The target is the core-binding (CB) domain of the probable integrase/recombinase aq_aa09 from Aquifex aeolicus.

Target sequence: MEHFIDTYLYELRKVRDEKTIKKKEYLLKHLQDYSEDLPAFDQSEIFSFYEYLKNKNLKETTIRDILKEVRLFYEWLQ

Starting minibinder sequence: SSDLADHAQLFFQAFLVSMMFKDEEPSEEAIEEFLEESLTPDVVREFAAAGIGAVDEVEDEEDESEEEKALKKVFLRVMKKVLARKAKRIAAAQ

Folding the sequences together gives this model.
């Protein structure tokens, strides 16, 4: 997990400012903490991740932003 | 945006993530199947109490493509349909 996220953010740093990269890093750290491996997000797995985030007492806007960043990261992986 | 509009946007992002692992195109049928599983009775009650129209408060985001915006419109329309059906079912059971 960490290797893929670090590579992704390194590539983005070439075209995004540092403030944006730090925000993406913060949000994607939740995925890192959830799993050491890249989960295949079928519906049951995505809702397990959602419940994990809910149990951290995160705001709905933060959870929305995390899920969006996870989507963008997985799009980059493809 | 309202907390419920943010929650509706959250469901859309979750749907998009789930579709990345399916060998099929997004469709109204796929959206409905996702929402039938995802919209629990507690969530349905929250939307029913605030008004299902809260789904219409979802705004476009700066980095959304035209394809994402179009799919989001379809997603939210189907979401309102499913919420209305589930809310009616809950009310009838009481």
């Amino acid at each position: 997990m960490e290797h893929f996220i670090d590579t992704y953010l390194y590539e983005l740093r070439k075209v995004r400012d540092e403030k944006t990269i730090k925000k993406k890093e913060y949000l994607l750290k939740h995925l890192q903490d959830y799993s050491e491996d890249l989960p295949a997000f079928d519906q049951s797995e995505i809702f397990s991740f959602y419940e994990y985030l809910k149990n951290k007492n995160l705001k709905e806007t933060t959870i929305r932003d995390i899920l969006k960043e996870v989507r963008l990261f997985y799009e980059w992986l493809q | 945006s309202s907390d419920l509009a943010d929650h509706a946007q959250l469901f859309f992002q979750a749907f998009l993530v789930s579709m990345m692992f399916k060998d099929e195109e997004p469709s109204e049928e796929a959206i409905e199947e996702f929402l039938e599983e995802s919209l629990t009775p507690d969530v349905v009650r929250e939307f029913a109490a605030a008004g299902i129209g809260a789904v219409d408060e979802v705004e476009d985001e700066e980095d959304e493509s035209e394809e994402e915006k179009a799919l989001k419109k379809v997603f939210l329309r189907v979401m309102k349909k499913v919420l209305a059906r589930k809310a009616k079912r809950i009310a009838a059971a009481q």

All structures and binding outcomes described here are computational predictions, not measurements.

## M20H

What happens when histidine replaces M20 in the binder's first helix?

Predicted binding is weaker with M20H, so the starting design remains the baseline. The methionine lies against target R71, Y74 and E75 and has a backbone hydrogen bond to Q78. The variant cannot be placed reliably on the target, but a short, polar ring may be a poor substitute for a flexible, nonpolar chain.

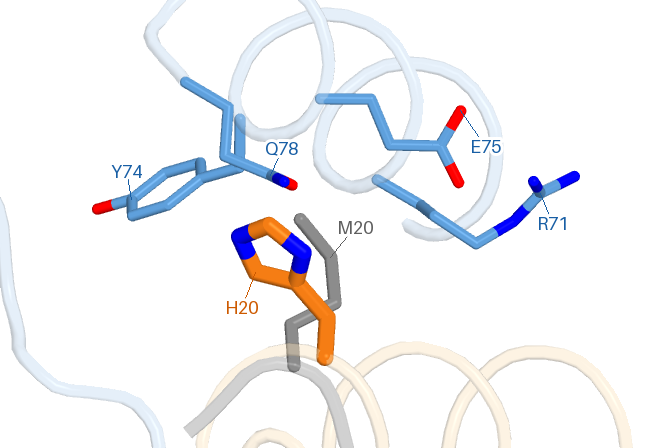
M20H is shown with the old side chain in gray, the new one in orange, and target R71, Y74, E75 and Q78 in blue. Throughout, dashed lines are the polar contacts of just the one model drawn; the discussion ignores those that don't recur across predictions.

## F21Y

How does the binder respond to a hydroxyl on the neighboring F21?

F21Y is computed to be unfavorable and is dropped. Phenylalanine nestles against target A40, F41 and Y74, a largely nonpolar patch that may disfavor an added polar group. The variant has no dependable bound structure to test that idea against.

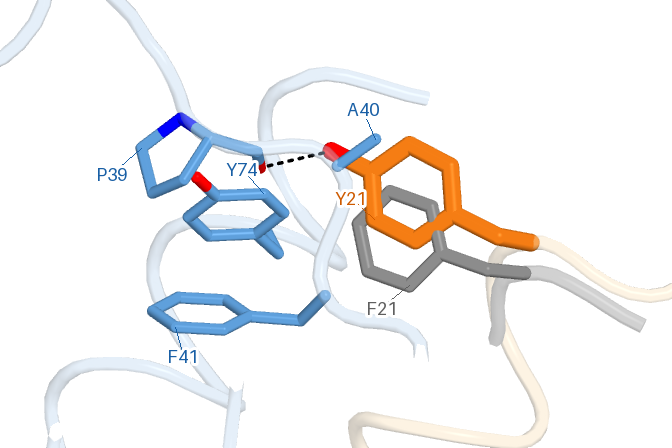
F21Y is shown beside target P39, A40, F41 and Y74.

## E61W

What if E61, in a binder loop, becomes tryptophan?

E61W leaves predicted binding about the same, and the baseline keeps glutamate. A salt bridge to target K68 gives way to packing against R64 and K68. An aromatic ring can lie along such long side chains, which may make up for the lost charge pair.

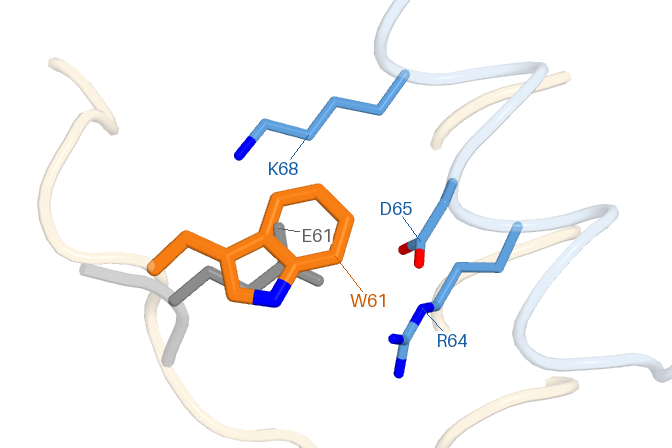
E61W appears with target R64, D65 and K68.

## S38A

What comes of removing the hydroxyl from S38 in the binder's second helix?

Predicted binding is much stronger, and S38A becomes the baseline. Serine hydrogen-bonds to target Q43 and touches F47, while alanine keeps only the F47 contact. Elsewhere, binder F11 now meets target Y50, and binder F34 loses its backbone hydrogen bond to target Q43. Alanine favors helices and suits an aromatic neighbor, so it may seat the binder in a way that outweighs the lost hydrogen bonds.

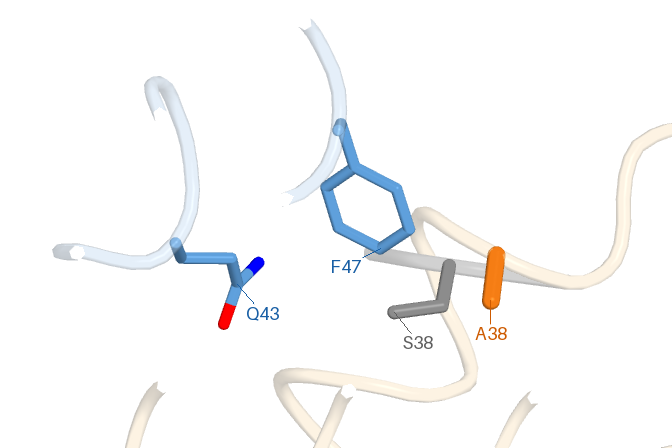
S38A is drawn next to target Q43 and F47.

## A38L

How does a larger nonpolar side chain fare at the same binder position?

A38L weakens predicted binding, so alanine stays. Leucine rests on target F47 just as alanine does and picks up no new partner. The contacts alone do not explain the decline, though space may be tight here.

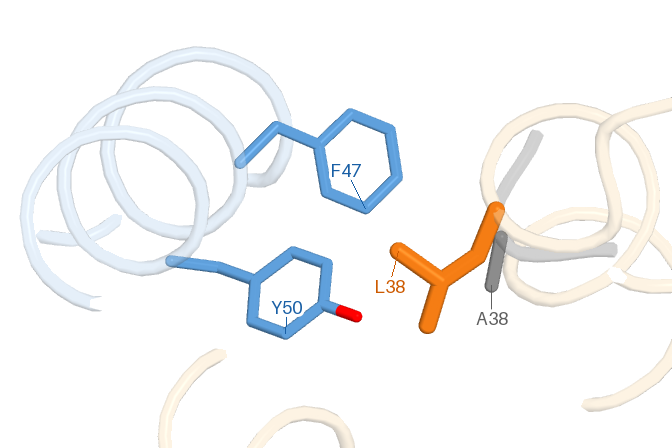
A38L is shown with target F47 and Y50.

## A14M

What does lengthening A14 to methionine do in the binder's first helix?

A14M is computed to be roughly neutral and is not carried forward. Alanine only grazes target I46 and L67, whereas methionine reaches against I46, F47, Y50 and L67. The cost of fitting and immobilizing a flexible chain may cancel the benefit of the extra packing.

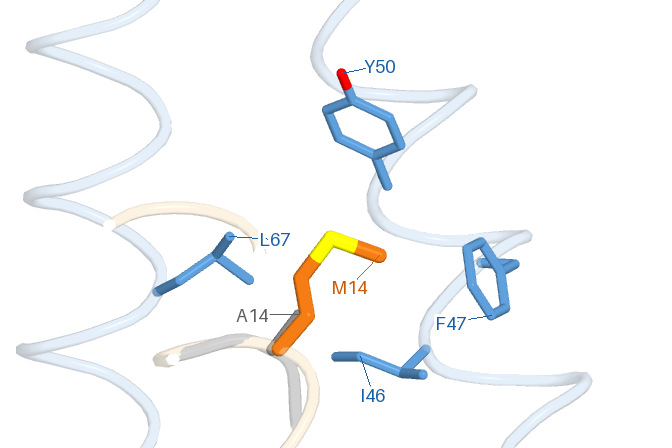
A14M appears among target I46, F47, Y50 and L67.

## F21K

What is the effect of lysine in place of binder F21?

Predicted binding is weaker with F21K, and the baseline stands. Lysine still touches target A40 and Y74 but loses F41. It probably covers this patch less well than a flat ring, and it brings a charge into nonpolar surroundings.

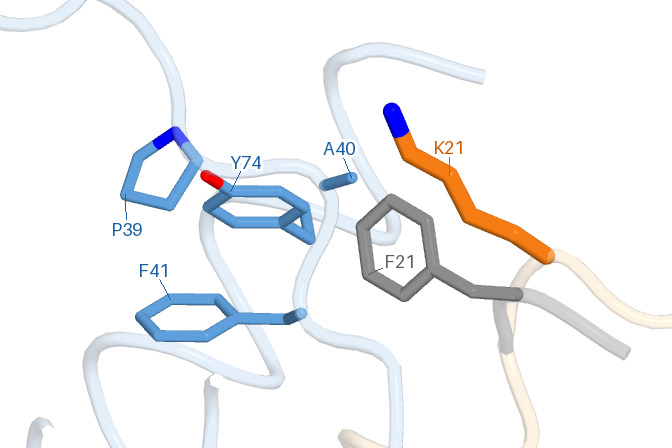
F21K is drawn with target P39, A40, F41 and Y74.

## F11Y

How does tyrosine compare with F11 in the binder's first helix?

The F11Y swap is computed to be unfavorable, so phenylalanine remains. The original ring sits against target Y50, while tyrosine hardly brushes it. The hydroxyl's need for water or a bonding partner may draw the ring away.

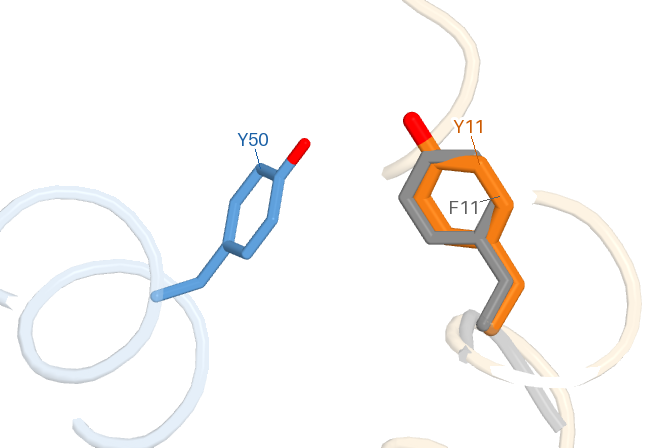
F11Y is shown near target Y50.

## Q9W

What happens if Q9, also in the binder's first helix, becomes tryptophan?

Q9W makes predicted binding much weaker and is set aside. Glutamine lies along target R64, but the variant yields no trustworthy bound arrangement. Its contacts are therefore unknown, although the rigid double ring may simply be too bulky.

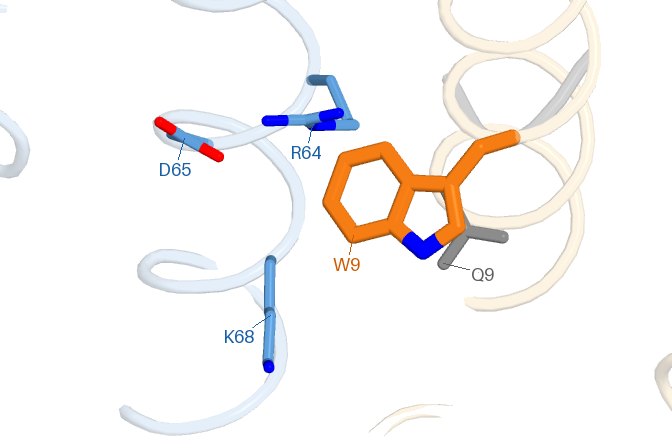
Q9W is overlaid on the baseline's pose, with target R64, D65 and K68.

## Q9I

And what about isoleucine at binder position 9?

Predicted binding barely changes with Q9I, and glutamine is retained. Isoleucine preserves the contact with target R64, and binder D6 gains packing against the same arginine. This suggests that a moderate size matters more here than polarity.

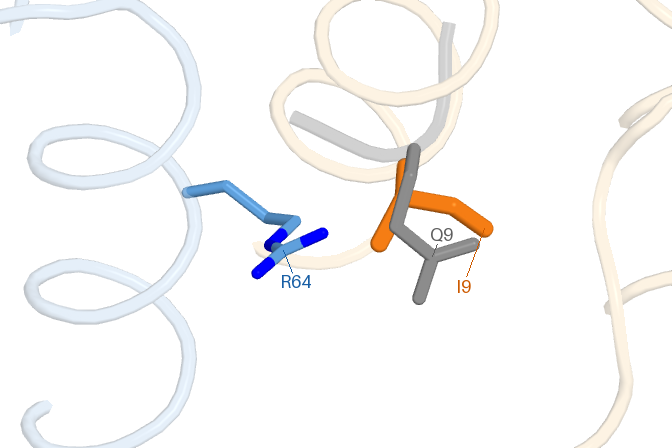
Q9I appears beside target R64.

## F21Y with A38

How does tyrosine at position 21 fare now that the binder carries S38A?

F21Y is again computed to be unfavorable and is left out. Tyrosine keeps the contacts with target A40, F41 and Y74 and adds a hydrogen bond to the backbone of P39, but binder F11 parts from target Y50. Accommodating the hydroxyl may shift the binder, costing more than the new bond returns.

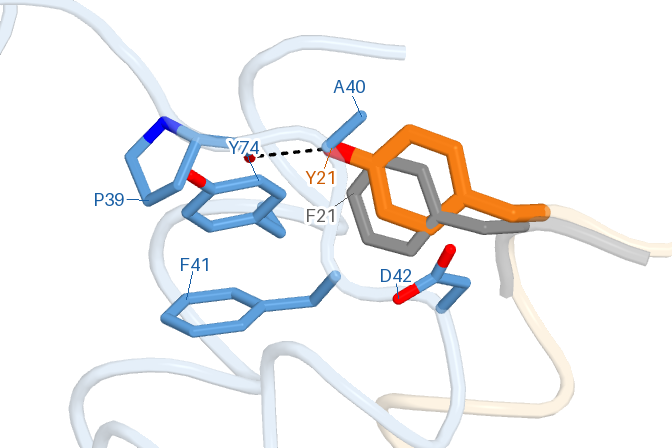
F21Y is drawn with target P39, A40, F41, D42 and Y74.

## F21L

What if binder F21 becomes leucine, which is nonpolar but has no ring?

Predicted binding is far weaker with F21L, so the baseline is unchanged. Phenylalanine spans target A40, F41 and Y74, whereas the leucine variant's placement is too uncertain to read. Taken with the tyrosine and lysine variants, this suggests the patch needs both the shape and the nonpolar character of a phenyl ring.

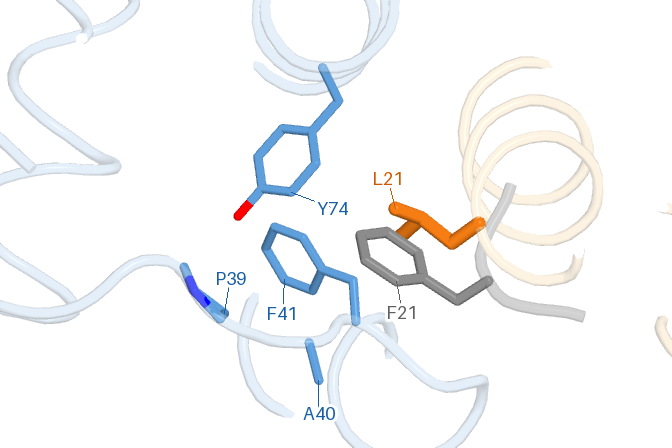
F21L is shown alongside target P39, A40, F41 and Y74.

## F11D

What does aspartate do in place of binder F11?

F11D is computed to be highly unfavorable and is discarded. Aspartate gives up the packing against target Y50 and finds no lasting partner. Binder H7 also loses its hydrogen bond to Y50, and binder Q13 leaves target L67, although binder L10 gains target E60. The ring may help hold this stretch of helix in position.

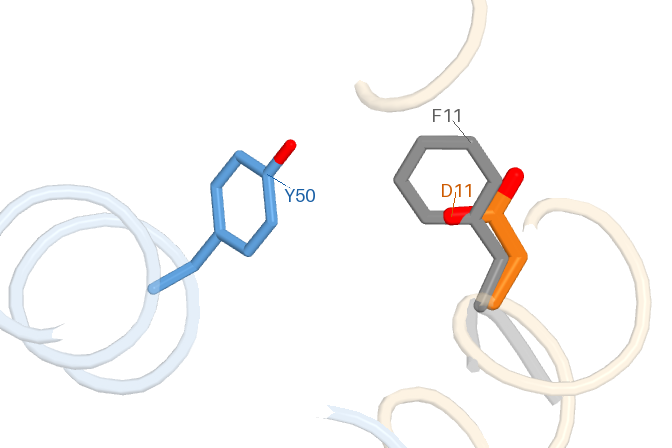
F11D appears with target Y50.

## E61R

What follows from reversing the charge of binder E61?

With E61R, predicted binding is much weaker, and glutamate stays. The salt bridge to target K68 disappears, and the new positive charge sits near target R64. Binder D63 gains packing and a backbone hydrogen bond with target K68, but binder F11 loses target Y50, and binder Q13 loses target L67 and its hydrogen bond to R71. Since uncharged tryptophan is tolerated here, repulsion is a likelier cause than the missing salt bridge alone.

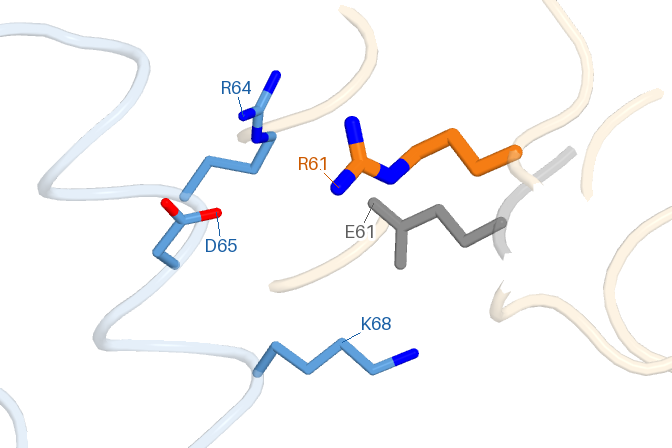
E61R is drawn beside target R64, D65 and K68.

## S18Q

How does glutamine fare in place of S18 in the binder's first helix?

S18Q strengthens predicted binding and joins S38A in the baseline. Serine only skims target F41, D42, Q43 and I46, while glutamine settles against I46. No new hydrogen bond appears, so the benefit probably comes from the longer side chain's reach.

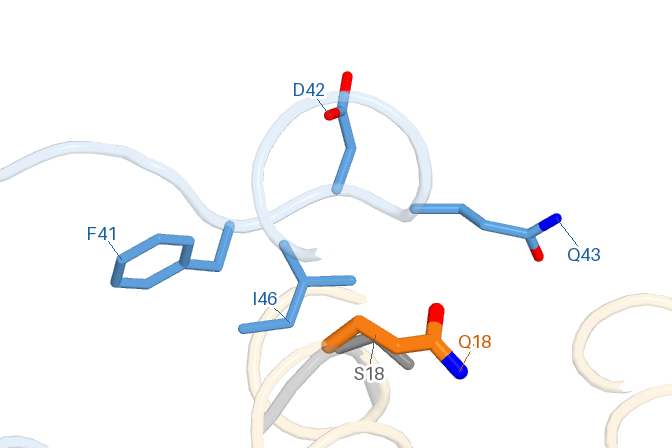
S18Q is shown with target F41, D42, Q43 and I46.

## D6A

What happens when D6, early in the binder's first helix, is trimmed to alanine?

D6A is computed to be favorable and enters the baseline. Aspartate touches target T61 and forms a salt bridge with R64, whereas alanine rests against E60 and T61. Binder Q9 now hydrogen-bonds to target R64, and binder M20 loses contact with target R71. Removing a negative charge near target E60 may relieve repulsion, with Q9 partly replacing the lost bridge.

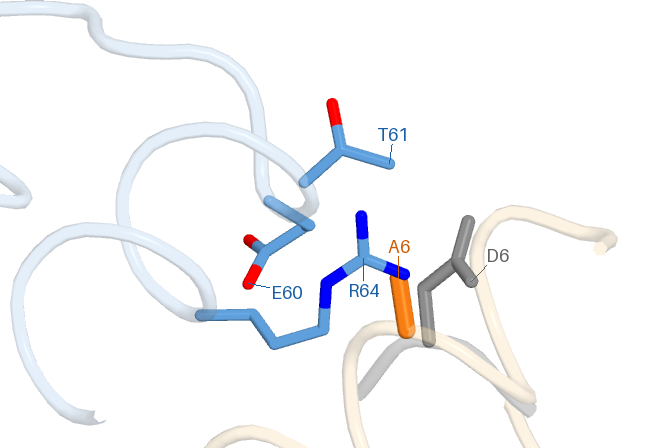
D6A appears next to target E60, T61 and R64.

## The resulting design

Which variant ranks best overall?

It is D6A/S18Q/S38A, with much stronger predicted binding than the starting design and a confidently modelled interface.

Its sequence: SSDLAAHAQLFFQAFLVQMMFKDEEPSEEAIEEFLEEALTPDVVREFAAAGIGAVDEVEDEEDESEEEKALKKVFLRVMKKVLARKAKRIAAAQ

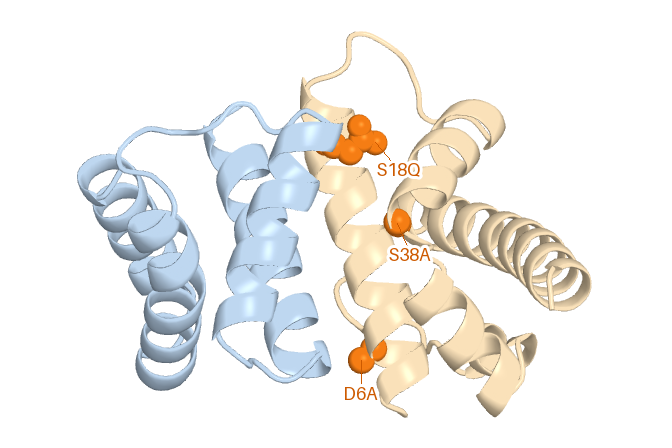
The whole final complex is shown with the target in pale blue, the binder in pale orange, and the D6A/S18Q/S38A side chains as orange spheres.

What does this target want from a binder?

The predictions favor a first helix that lays nonpolar side chains across the target: L10 on target Y50, I63 and L67, V17 on F41 and I46, and M20 on Y74. Among the residues tried, phenylalanine is preferred at binder position 11, facing target Y50, and at 21, facing A40, F41 and Y74. Alanine suits binder positions 6 and 38, and glutamine at 18 reaches target I46.

Around this core, binder H7, Q9, Q13 and E37 hydrogen-bond to target Y50, R64, R71 and Q43, respectively. Binder E61 and D63 pair with target K68, and binder E68 with target R71.

In the binder, the predictions disfavor tryptophan at 9, leucine at 38, histidine at 20, a positive charge at 61, and every tested replacement for F11 or F21. They reward fit over added contacts, since an extra hydrogen bond or broader packing does not by itself strengthen predicted binding.